The target is an ethanolamine-phosphate cytidylyltransferase from Bacteroidota, possibly a single domain of the enzyme. The site spans helices, strands and neighbouring loops, and mixes hydrophobic side chains with acidic ones. The binder is an 86-residue minibinder that meets this surface with its third and fourth helices.

Target sequence: MKVGIIFGEFDLLHLGHLVMLEEAKRYCDHLIVGLKTDTKERDRNSSHPAQTVVERFIKLEGCRYVDEIIPYESDEELMDMLQSLPIDIRFVEGMVSHFPGKDYCLKEGIEIQYTKRKHRFTSDRLRKVVTEKELTKEQLVKTIN

Starting binder sequence: GLEKYLKDNFRKYGVDEAGRKRLSEILKIYKGADSIEKHELAYFDLLQLIVASARKVKIPSEKLLEILQVLRKDVLKRFEKLKRAN

Structure prediction before any mutation:
């Protein structure tokens, strides 16, 4: 059994997320999603998720490509997942050259596969379109609270 | 069932008293959940506790995956029951 993992927020589950998850599932028998919860350390340039972690979790449970969902909050917890689970392949969104756990994957022989289809369906581009159309949505207020 | 399985593994791998007490507390909430939201929140708490405990006591990776698969099977079964009840 080949075990794959992909990390992310999966906020506002959209076509780009589904294409990425479908691509990942082609290369493993069991796909684990590491679901980033709330960030206690605020990223200066990232937006807070529009949906609650429970909402994102429920939507991912409905995705046929996802076999397991495991929450994590920090890069330290991400590293613990890589070290604690029998990961054979790690999927990375886009063409990012640096990401948490990269050196560990290279050192331990965990294959890194980049999901190329995602750059056409970037979360930022799609999020901007949805946000402009849905500016009055209460989810943004709920996410901040 | 799931409760005995989780408790047995926590004991087997030496999770401390605080962790075992926390497991029992979350399992009571999980078993008593009468809404999808309560069910999912309890599942979330179980996942977080299991992963954190496995890190601390060094549960073997393949065993941790087995534990998570057993949990997910029960979670999906209860989720479907809650969907039909509502």
């Amino acid at each position: 059994m080949k075990v794959g993992i992909i990390f992310g927020e999966f906020d506002l589950l959209h076509l780009g997320h589904l294409v990425m998850l479908e691509e990942a599932k082609r290369y493993c028998d069991h796909l684990i999603v590491g679901l980033k919860t709330d960030t206690k350390e605020r990223d200066r340039n990232s937006s807070h998720p529009a949906q609650t972690v429970v909402e994102r979790f429920i939507k991912l449970e409905g995705c046929r490509y996802v076999d397991e969902i495991i929450p994590y909050e920090s890069d330290e917890e991400l590293m613990d997942m890589l070290q604690s689970l029998p990961i054979d392949i790690r999927f990375v969104e886009g063409m990012v050259s640096h990401f948490p756990g990269k050196d560990y994957c290279l050192k331990e022989g965990i294959e890194i596969q980049y999901t190329k289809r995602k750059h056409r369906f970037t979360s930022d581009r799609l999020r901007k379109v949805v946000t402009e159309k849905e500016l009055t949505k209460e989810q943004l207020v709920k996410t901040i609270n | 069932g799931l409760e005995k399985y989780l408790k047995d593994n926590f004991r087997k791998y030496g999770v401390d008293e605080a962790g075992r007490k926390r497991l029992s507390e979350i399992l009571k909430i999980y078993k008593g959940a009468d809404s999808i939201e309560k069910h999912e929140l309890a599942y979330f708490d179980l996942l977080q506790l299991i992963v954190a405990s496995a890190r601390k006591v060094k549960i073997p990776s393949e065993k941790l995956l087995e534990i998570l698969q057993v949990l997910r099977k029960d979670v999906l079964k209860r989720f479907e029951k809650l969907k039909r009840a509502n």

Nothing here is measured: the structures and the effects on binding are computed, and are best read as plausible estimates. Each variant is made from the baseline, meaning the best design up to that point, and is compared with it.

E40N/L65V is predicted to destabilize the complex. In the starting design, binder Glu40 on helix 3 rests against target Phe57 and Ile58, close to the like charge of target Glu61. Binder Leu65 on helix 4 only grazes a patch that includes target Val3, Ile32 and Pro86. The variant removes a charge and shortens both side chains, but it cannot be placed reliably on the target, and the effects of the two changes cannot be separated.

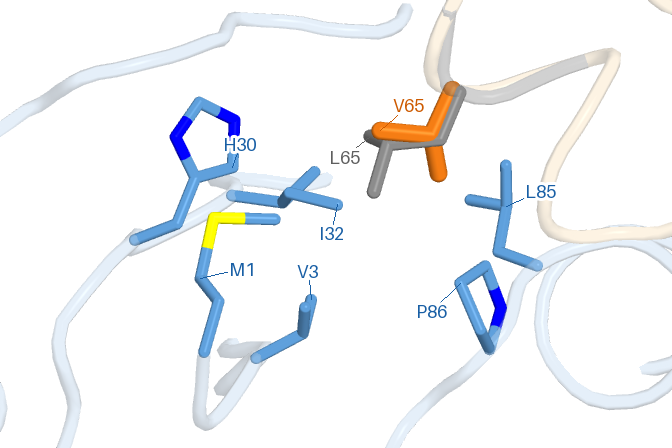
L65V is overlaid on the earlier design's pose, with the old side chain in gray, the new one in orange and target residues, including Val3, His30, Ile32 and Pro86, in blue. Throughout, dashed lines are the polar contacts of just the one model drawn; the text follows the consensus of the predictions, so the two can differ.

R72Y is predicted to destabilize the complex severely. Binder Arg72, on helix 4, lies against target Asp67 and donates a hydrogen bond to its backbone. A flexible, positively charged side chain suits this acidic stretch, and a rigid, neutral ring probably cannot stand in for it, although the variant yields no dependable structure to check.

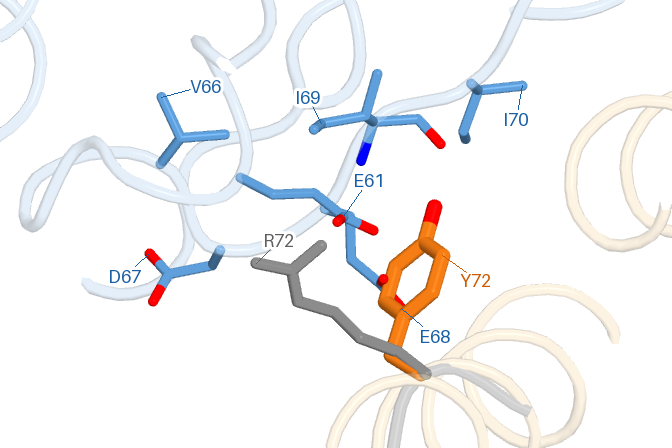
R72Y is superimposed on the earlier pose, near target Glu61, Asp67, Glu68 and Ile69.

With R55F, the prediction is a less stable complex. Binder Arg55, on helix 3, forms a salt bridge with Asp80 on a target helix. Phenylalanine cannot keep that pairing and would bring a bulky ring to a polar surface. Either could contribute, since the variant's position on the target is uncertain.

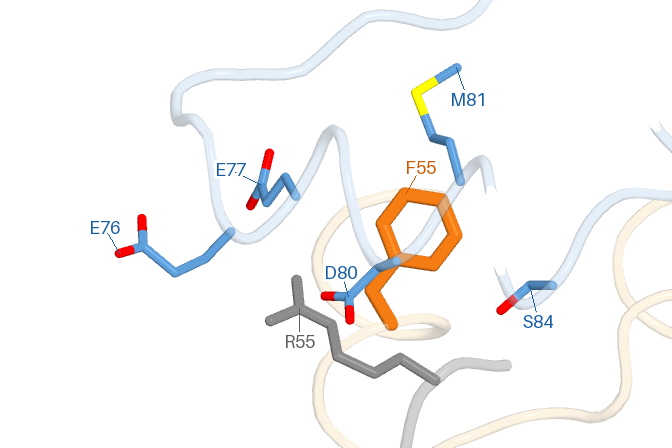
R55F is shown with target Glu77, Asp80, Met81 and Ser84.

The pair R55K/S61L is expected to destabilize the complex greatly. Lysine keeps the charge that binder Arg55 offers target Asp80, with a different reach and geometry. Binder Ser61, on helix 4, hydrogen-bonds to the backbone of target Ser84 and tucks against target Leu85 and Pro86. Leucine has no hydroxyl and may crowd that loop, but no reliable arrangement emerges and neither change is tested alone.

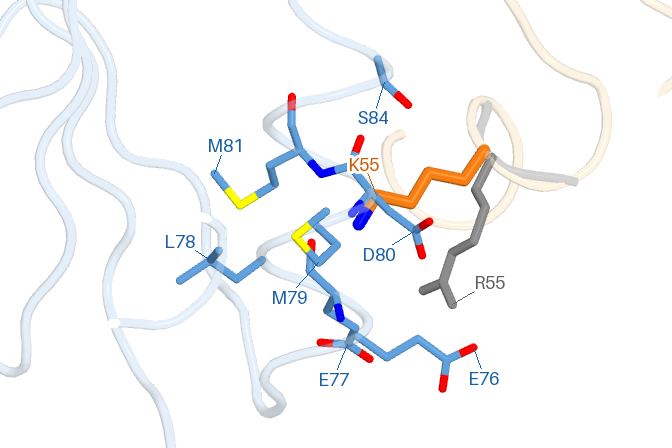
R55K is laid onto the earlier pose, beside target Glu77, Asp80, Met81 and Ser84.

For L47F, the computed result is a large destabilization. Binder Leu47, on helix 3, sits against target Phe57 and Pro71, in the middle of the interface. Phenylalanine is also hydrophobic, so the likely difficulty is its size and flat shape. That remains an inference, as the variant has no well-defined placement.

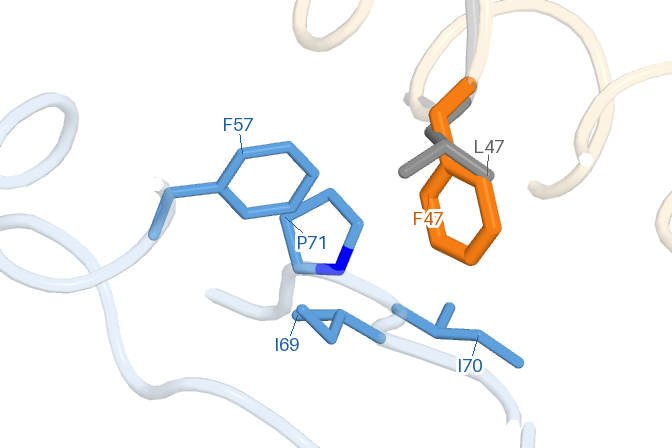
L47F is overlaid on the earlier pose, among target Phe57, Ile69, Ile70 and Pro71.

L41M/L64E is predicted to destabilize the complex strongly. Binder Leu41 on helix 3 covers target Val54, while binder Leu64 on helix 4 lies against target Ser84 and Leu85. Methionine is a fairly conservative replacement, whereas glutamate would put a charge beside a hydrophobic side chain on an already acidic face. Chemistry makes L64E the likelier cause, but this variant neither isolates it nor gives a trustworthy structure.

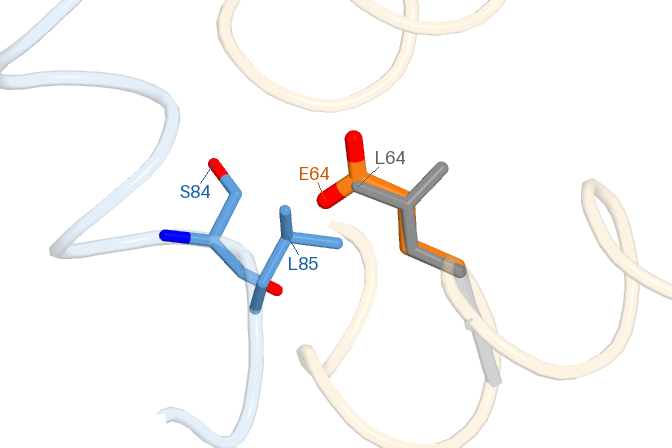
L64E is superimposed on the earlier pose, next to target Ser84 and Leu85.

Together, S61Q/L68H give a much less stable predicted complex. Glutamine replaces the small binder serine that bonds to the backbone of target Ser84. Histidine puts a polar ring in place of binder Leu68, a helix 4 residue in light contact with target Glu68, Ile70 and Leu85. With no clear binding mode, either change could be responsible. The starting design is still the baseline.

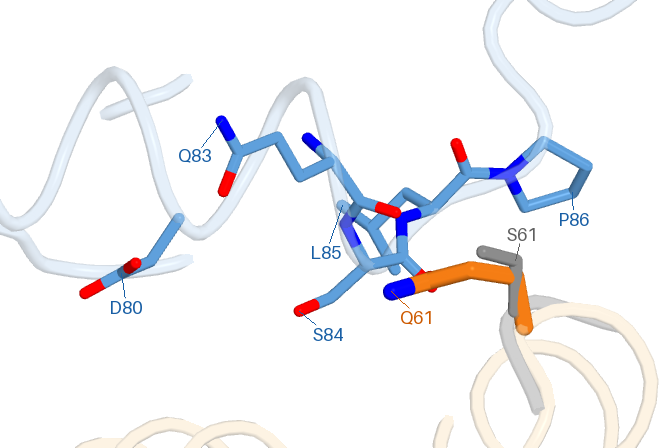
S61Q is laid onto the earlier pose, with target Gln83, Ser84, Leu85 and Pro86.

Q48K is predicted to stabilize the complex greatly. Binder Gln48, on helix 3, only brushes target Pro71, whereas the lysine lies along target Pro71 and Glu73 and forms a salt bridge with the glutamate. Lysine seems to suit the spot because its hydrocarbon stem can cover the proline while its charged tip reaches the acid. Elsewhere, binder Val51 gains contact with target Asp80 and Met81, and binder Leu47 loses contact with target Phe57. Q48K joins the baseline.

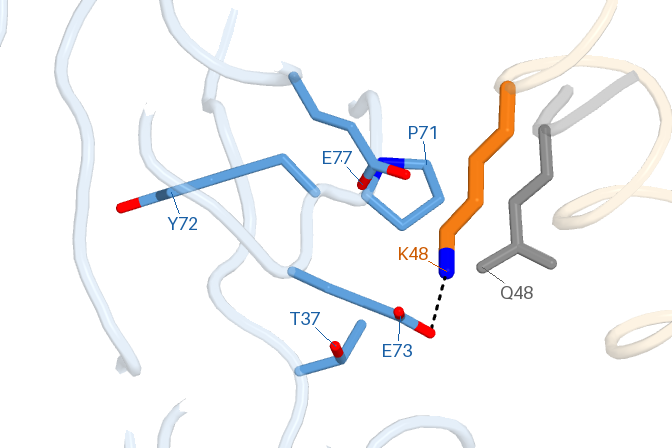
Q48K is shown with target Pro71, Tyr72, Glu73 and Glu77.

On this new baseline, L47A is predicted to destabilize the complex. Alanine still touches target Pro71, as the leucine does, and binder Arg72 even gains a salt bridge with target Glu61, so the contacts alone do not explain the loss. A methyl group may simply fill the space too poorly. Taken with L47F, this suggests that the position prefers a medium-sized side chain.

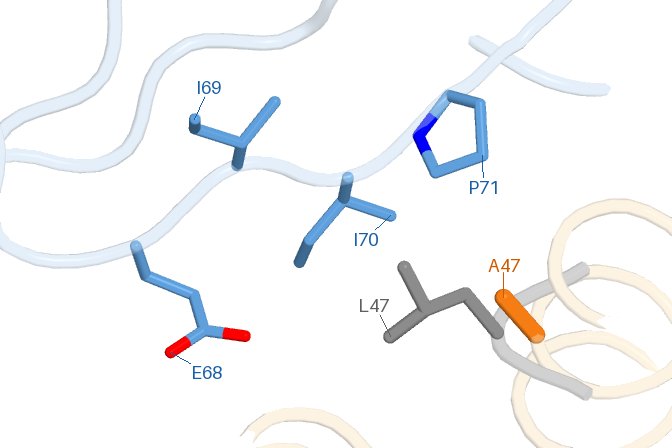
L47A appears beside target Glu68, Ile69, Ile70 and Pro71.

R72Y, now made alongside Q48K, again brings a large predicted destabilization. In the baseline, binder Arg72 retains its hydrogen bond to the backbone of target Asp67, while the tyrosine variant cannot be positioned with confidence. The same result in two backgrounds suggests that the gain on helix 3 does not make up for an aromatic ring at this point on helix 4.

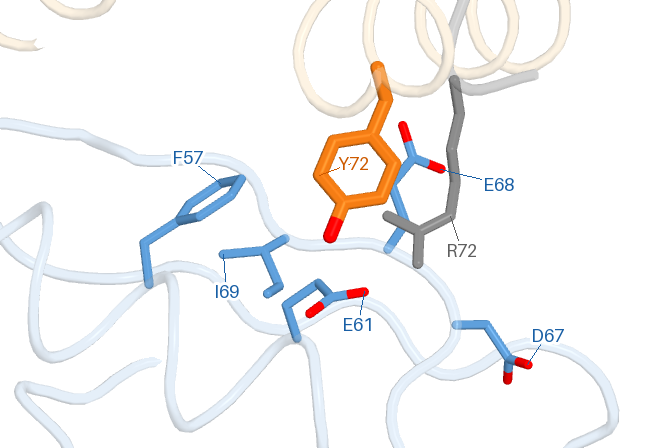
R72Y is drawn with target Phe57, Glu61, Asp67, Glu68 and Ile69.

E62K leaves the predicted stability about the same. Binder Glu62, on helix 4, has only a glancing contact with target Pro86, and the lysine finds no lasting partner. Added positive charge apparently does little by itself, even against an acidic site, unless it reaches a carboxylate. The change is not kept.

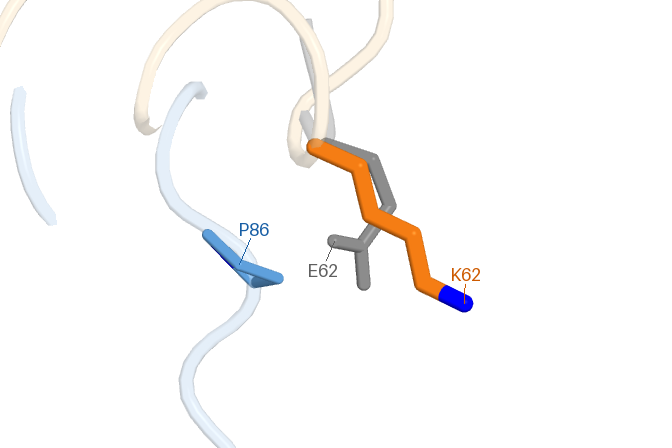
E62K is shown near target Pro86.

L47Q/E62Q is predicted to stabilize the complex. Binder Gln47 keeps the leucine's contact with target Pro71 and adds a hydrogen bond to the backbone of target Ile69, in a strand. Binder Gln62 settles against target Pro86 more closely than the glutamate does. An amide of roughly leucine's size that can satisfy a backbone group is an attractive explanation, though the credit cannot be divided between the changes. Both enter the baseline.

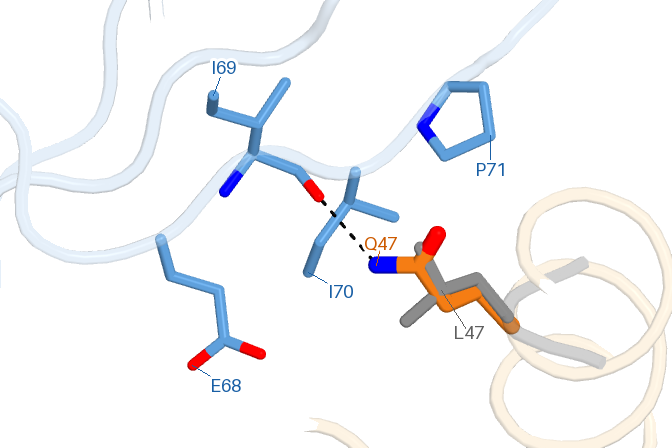
L47Q is drawn alongside target Glu68, Ile69, Ile70 and Pro71.

For F44L/R72F, the prediction is a sharply destabilized complex. Binder Phe44, on helix 3, spans target Val53, Phe57 and Pro71, a hydrophobic patch that leucine would probably cover less fully. Binder Arg72 is only loosely in touch with target Glu61, Asp67 and Glu68 in this baseline, but its charge still complements them. The variant has no reliable placement. Given the R72Y results, the ring at binder position 72 could account for the loss, so the cost of F44L is unknown.

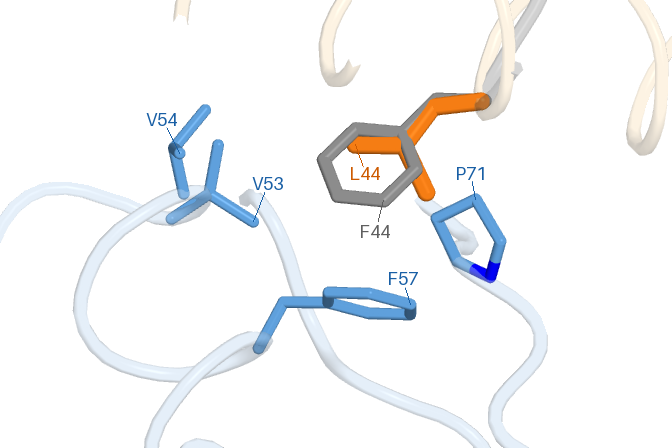
F44L is overlaid on the earlier pose, facing target Val53, Val54, Phe57 and Pro71.

A85K is computed to be essentially neutral. Binder position 85 lies at the far end of helix 4, where neither alanine nor lysine makes a persistent contact with the target. The new charge has no evident partner, and the baseline keeps its alanine.

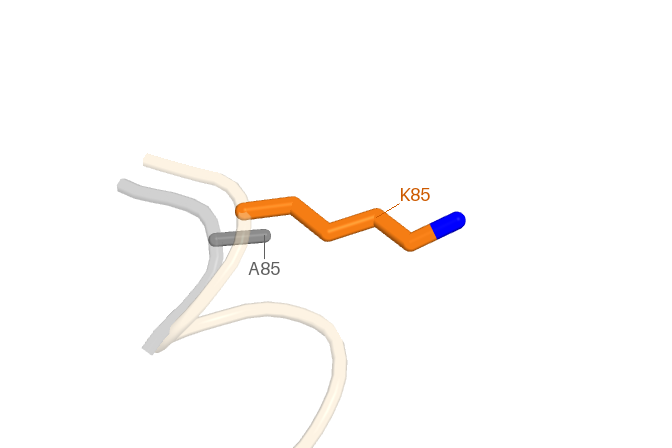
A85K is shown with no target residue close enough to be drawn.

S61E is expected to destabilize the complex. In this baseline, binder Ser61 sits against target Leu85 and Pro86. Glutamate keeps those contacts and adds target Ser84, and binder Arg55 gains a backbone hydrogen bond to that serine, so lost contacts are not the explanation. More plausibly, a larger, charged group is costly to fit against the loop and to strip of water. That reading also agrees with the variants carrying leucine or glutamine here.

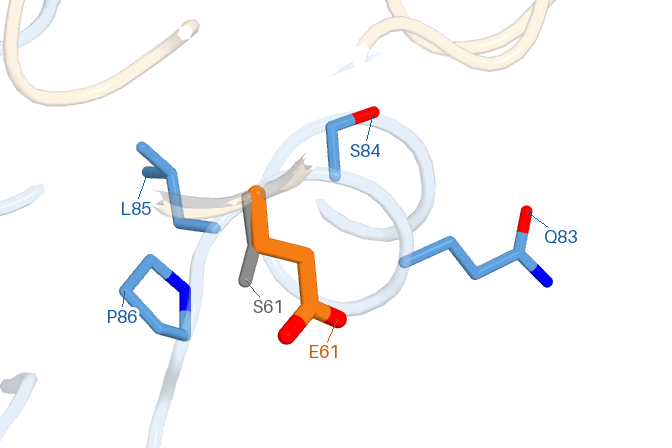
S61E appears with target Gln83, Ser84, Leu85 and Pro86.

R55V makes no appreciable difference to predicted stability. Binder Arg55 lies against target Asp80 and Gln83 and forms a salt bridge with the aspartate, whereas valine merely touches the aspartate. The salt bridge therefore looks dispensable in this baseline, and the earlier loss with R55F may owe more to the ring, or to the different background, than to charge alone. The baseline retains arginine.

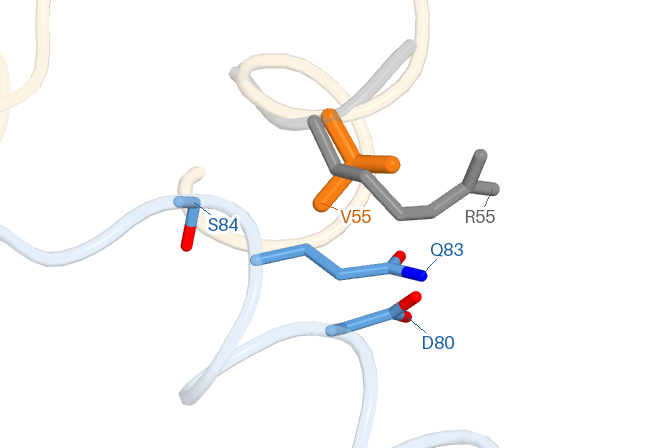
R55V is shown beside target Asp80, Gln83 and Ser84.

With E40V, the complex is predicted to be more stable. Both the old and the new binder side chain rest on target Val54 and Phe57, so the partners are the same and only the chemistry differs. Valine presumably matches these hydrophobic residues better, and it removes a negative charge facing an acidic target. Binder Leu76 also gains contact with target Glu61. The earlier E40N removed the charge too, but stayed polar and came with a second change. E40V is carried forward.

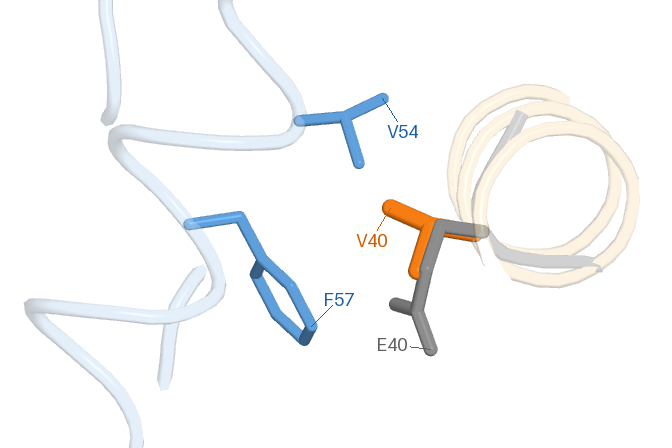
E40V is drawn against target Val54 and Phe57.

I36F/K48A is predicted to leave the complex about as stable as the baseline. Binder Lys48 lies against target Pro71, Tyr72 and Glu77 and forms salt bridges with target Glu73 and Glu77, all of which alanine gives up. Binder Leu76 also loses its contact with target Glu61. Meanwhile, binder Phe36 on helix 3 leans on target Ile58, which the isoleucine hardly reaches. The new packing may offset the losses, or the lysine may matter less in this background; the pair cannot distinguish the two. Neither change is kept.

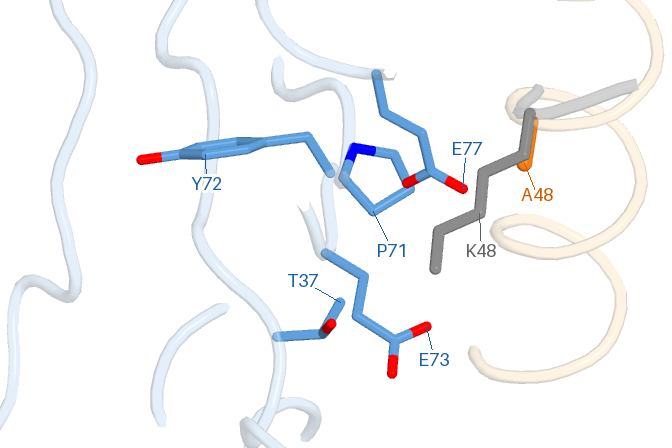
K48A is shown with target Pro71, Tyr72, Glu73 and Glu77.

The best design overall carries E40V/L47Q/Q48K/E62Q. Its interface is modelled with confidence, and its complex is predicted to be far more stable than that of the starting design.

Final binder sequence: GLEKYLKDNFRKYGVDEAGRKRLSEILKIYKGADSIEKHVLAYFDLQKLIVASARKVKIPSQKLLEILQVLRKDVLKRFEKLKRAN

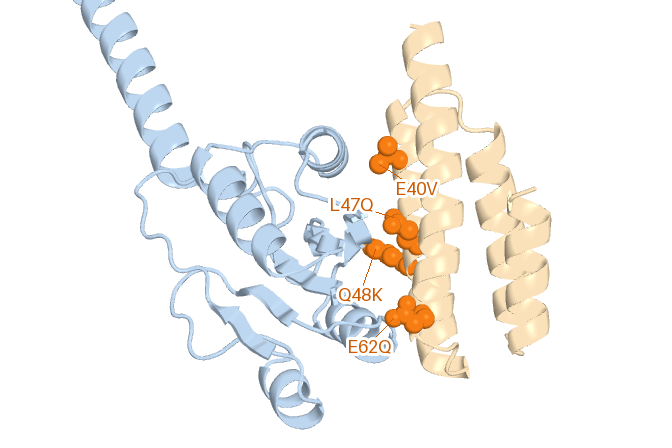
The whole final complex is shown with the target in pale blue, the binder in pale orange and the side chains that differ from the start as orange spheres.

The predictions favor a binder whose helix 3 brings nonpolar side chains to the patch formed by target Val53, Val54 and Phe57. Binder Val40, Leu41, Tyr43 and Phe44 cover it, with valine preferred to glutamate at position 40. At binder position 47, they favor a medium-sized side chain against target Pro71, with glutamine also able to bond to the backbone of target Ile69. Binder Lys48, reaching target Glu73 and Glu77, gives the largest predicted gain, although alanine is tolerated there when paired with I36F in the final design.

On helix 4, the predictions favor keeping the small binder Ser61 and the hydrophobic Leu64 against the loop around target Leu85, and binder Arg72 near target Glu61 and Asp67. Binder positions 62 and 85 are permissive, and position 55 accepts valine as well as arginine. The changes to avoid in the binder are aromatic rings at 47, 55 and 72, alanine at 47 and glutamate at 61. Other large residues at 61 and an acid at 64 are also suspect, though that evidence comes only from paired changes. Added positive charge is expected to help where it meets a particular target carboxylate, and to do little elsewhere.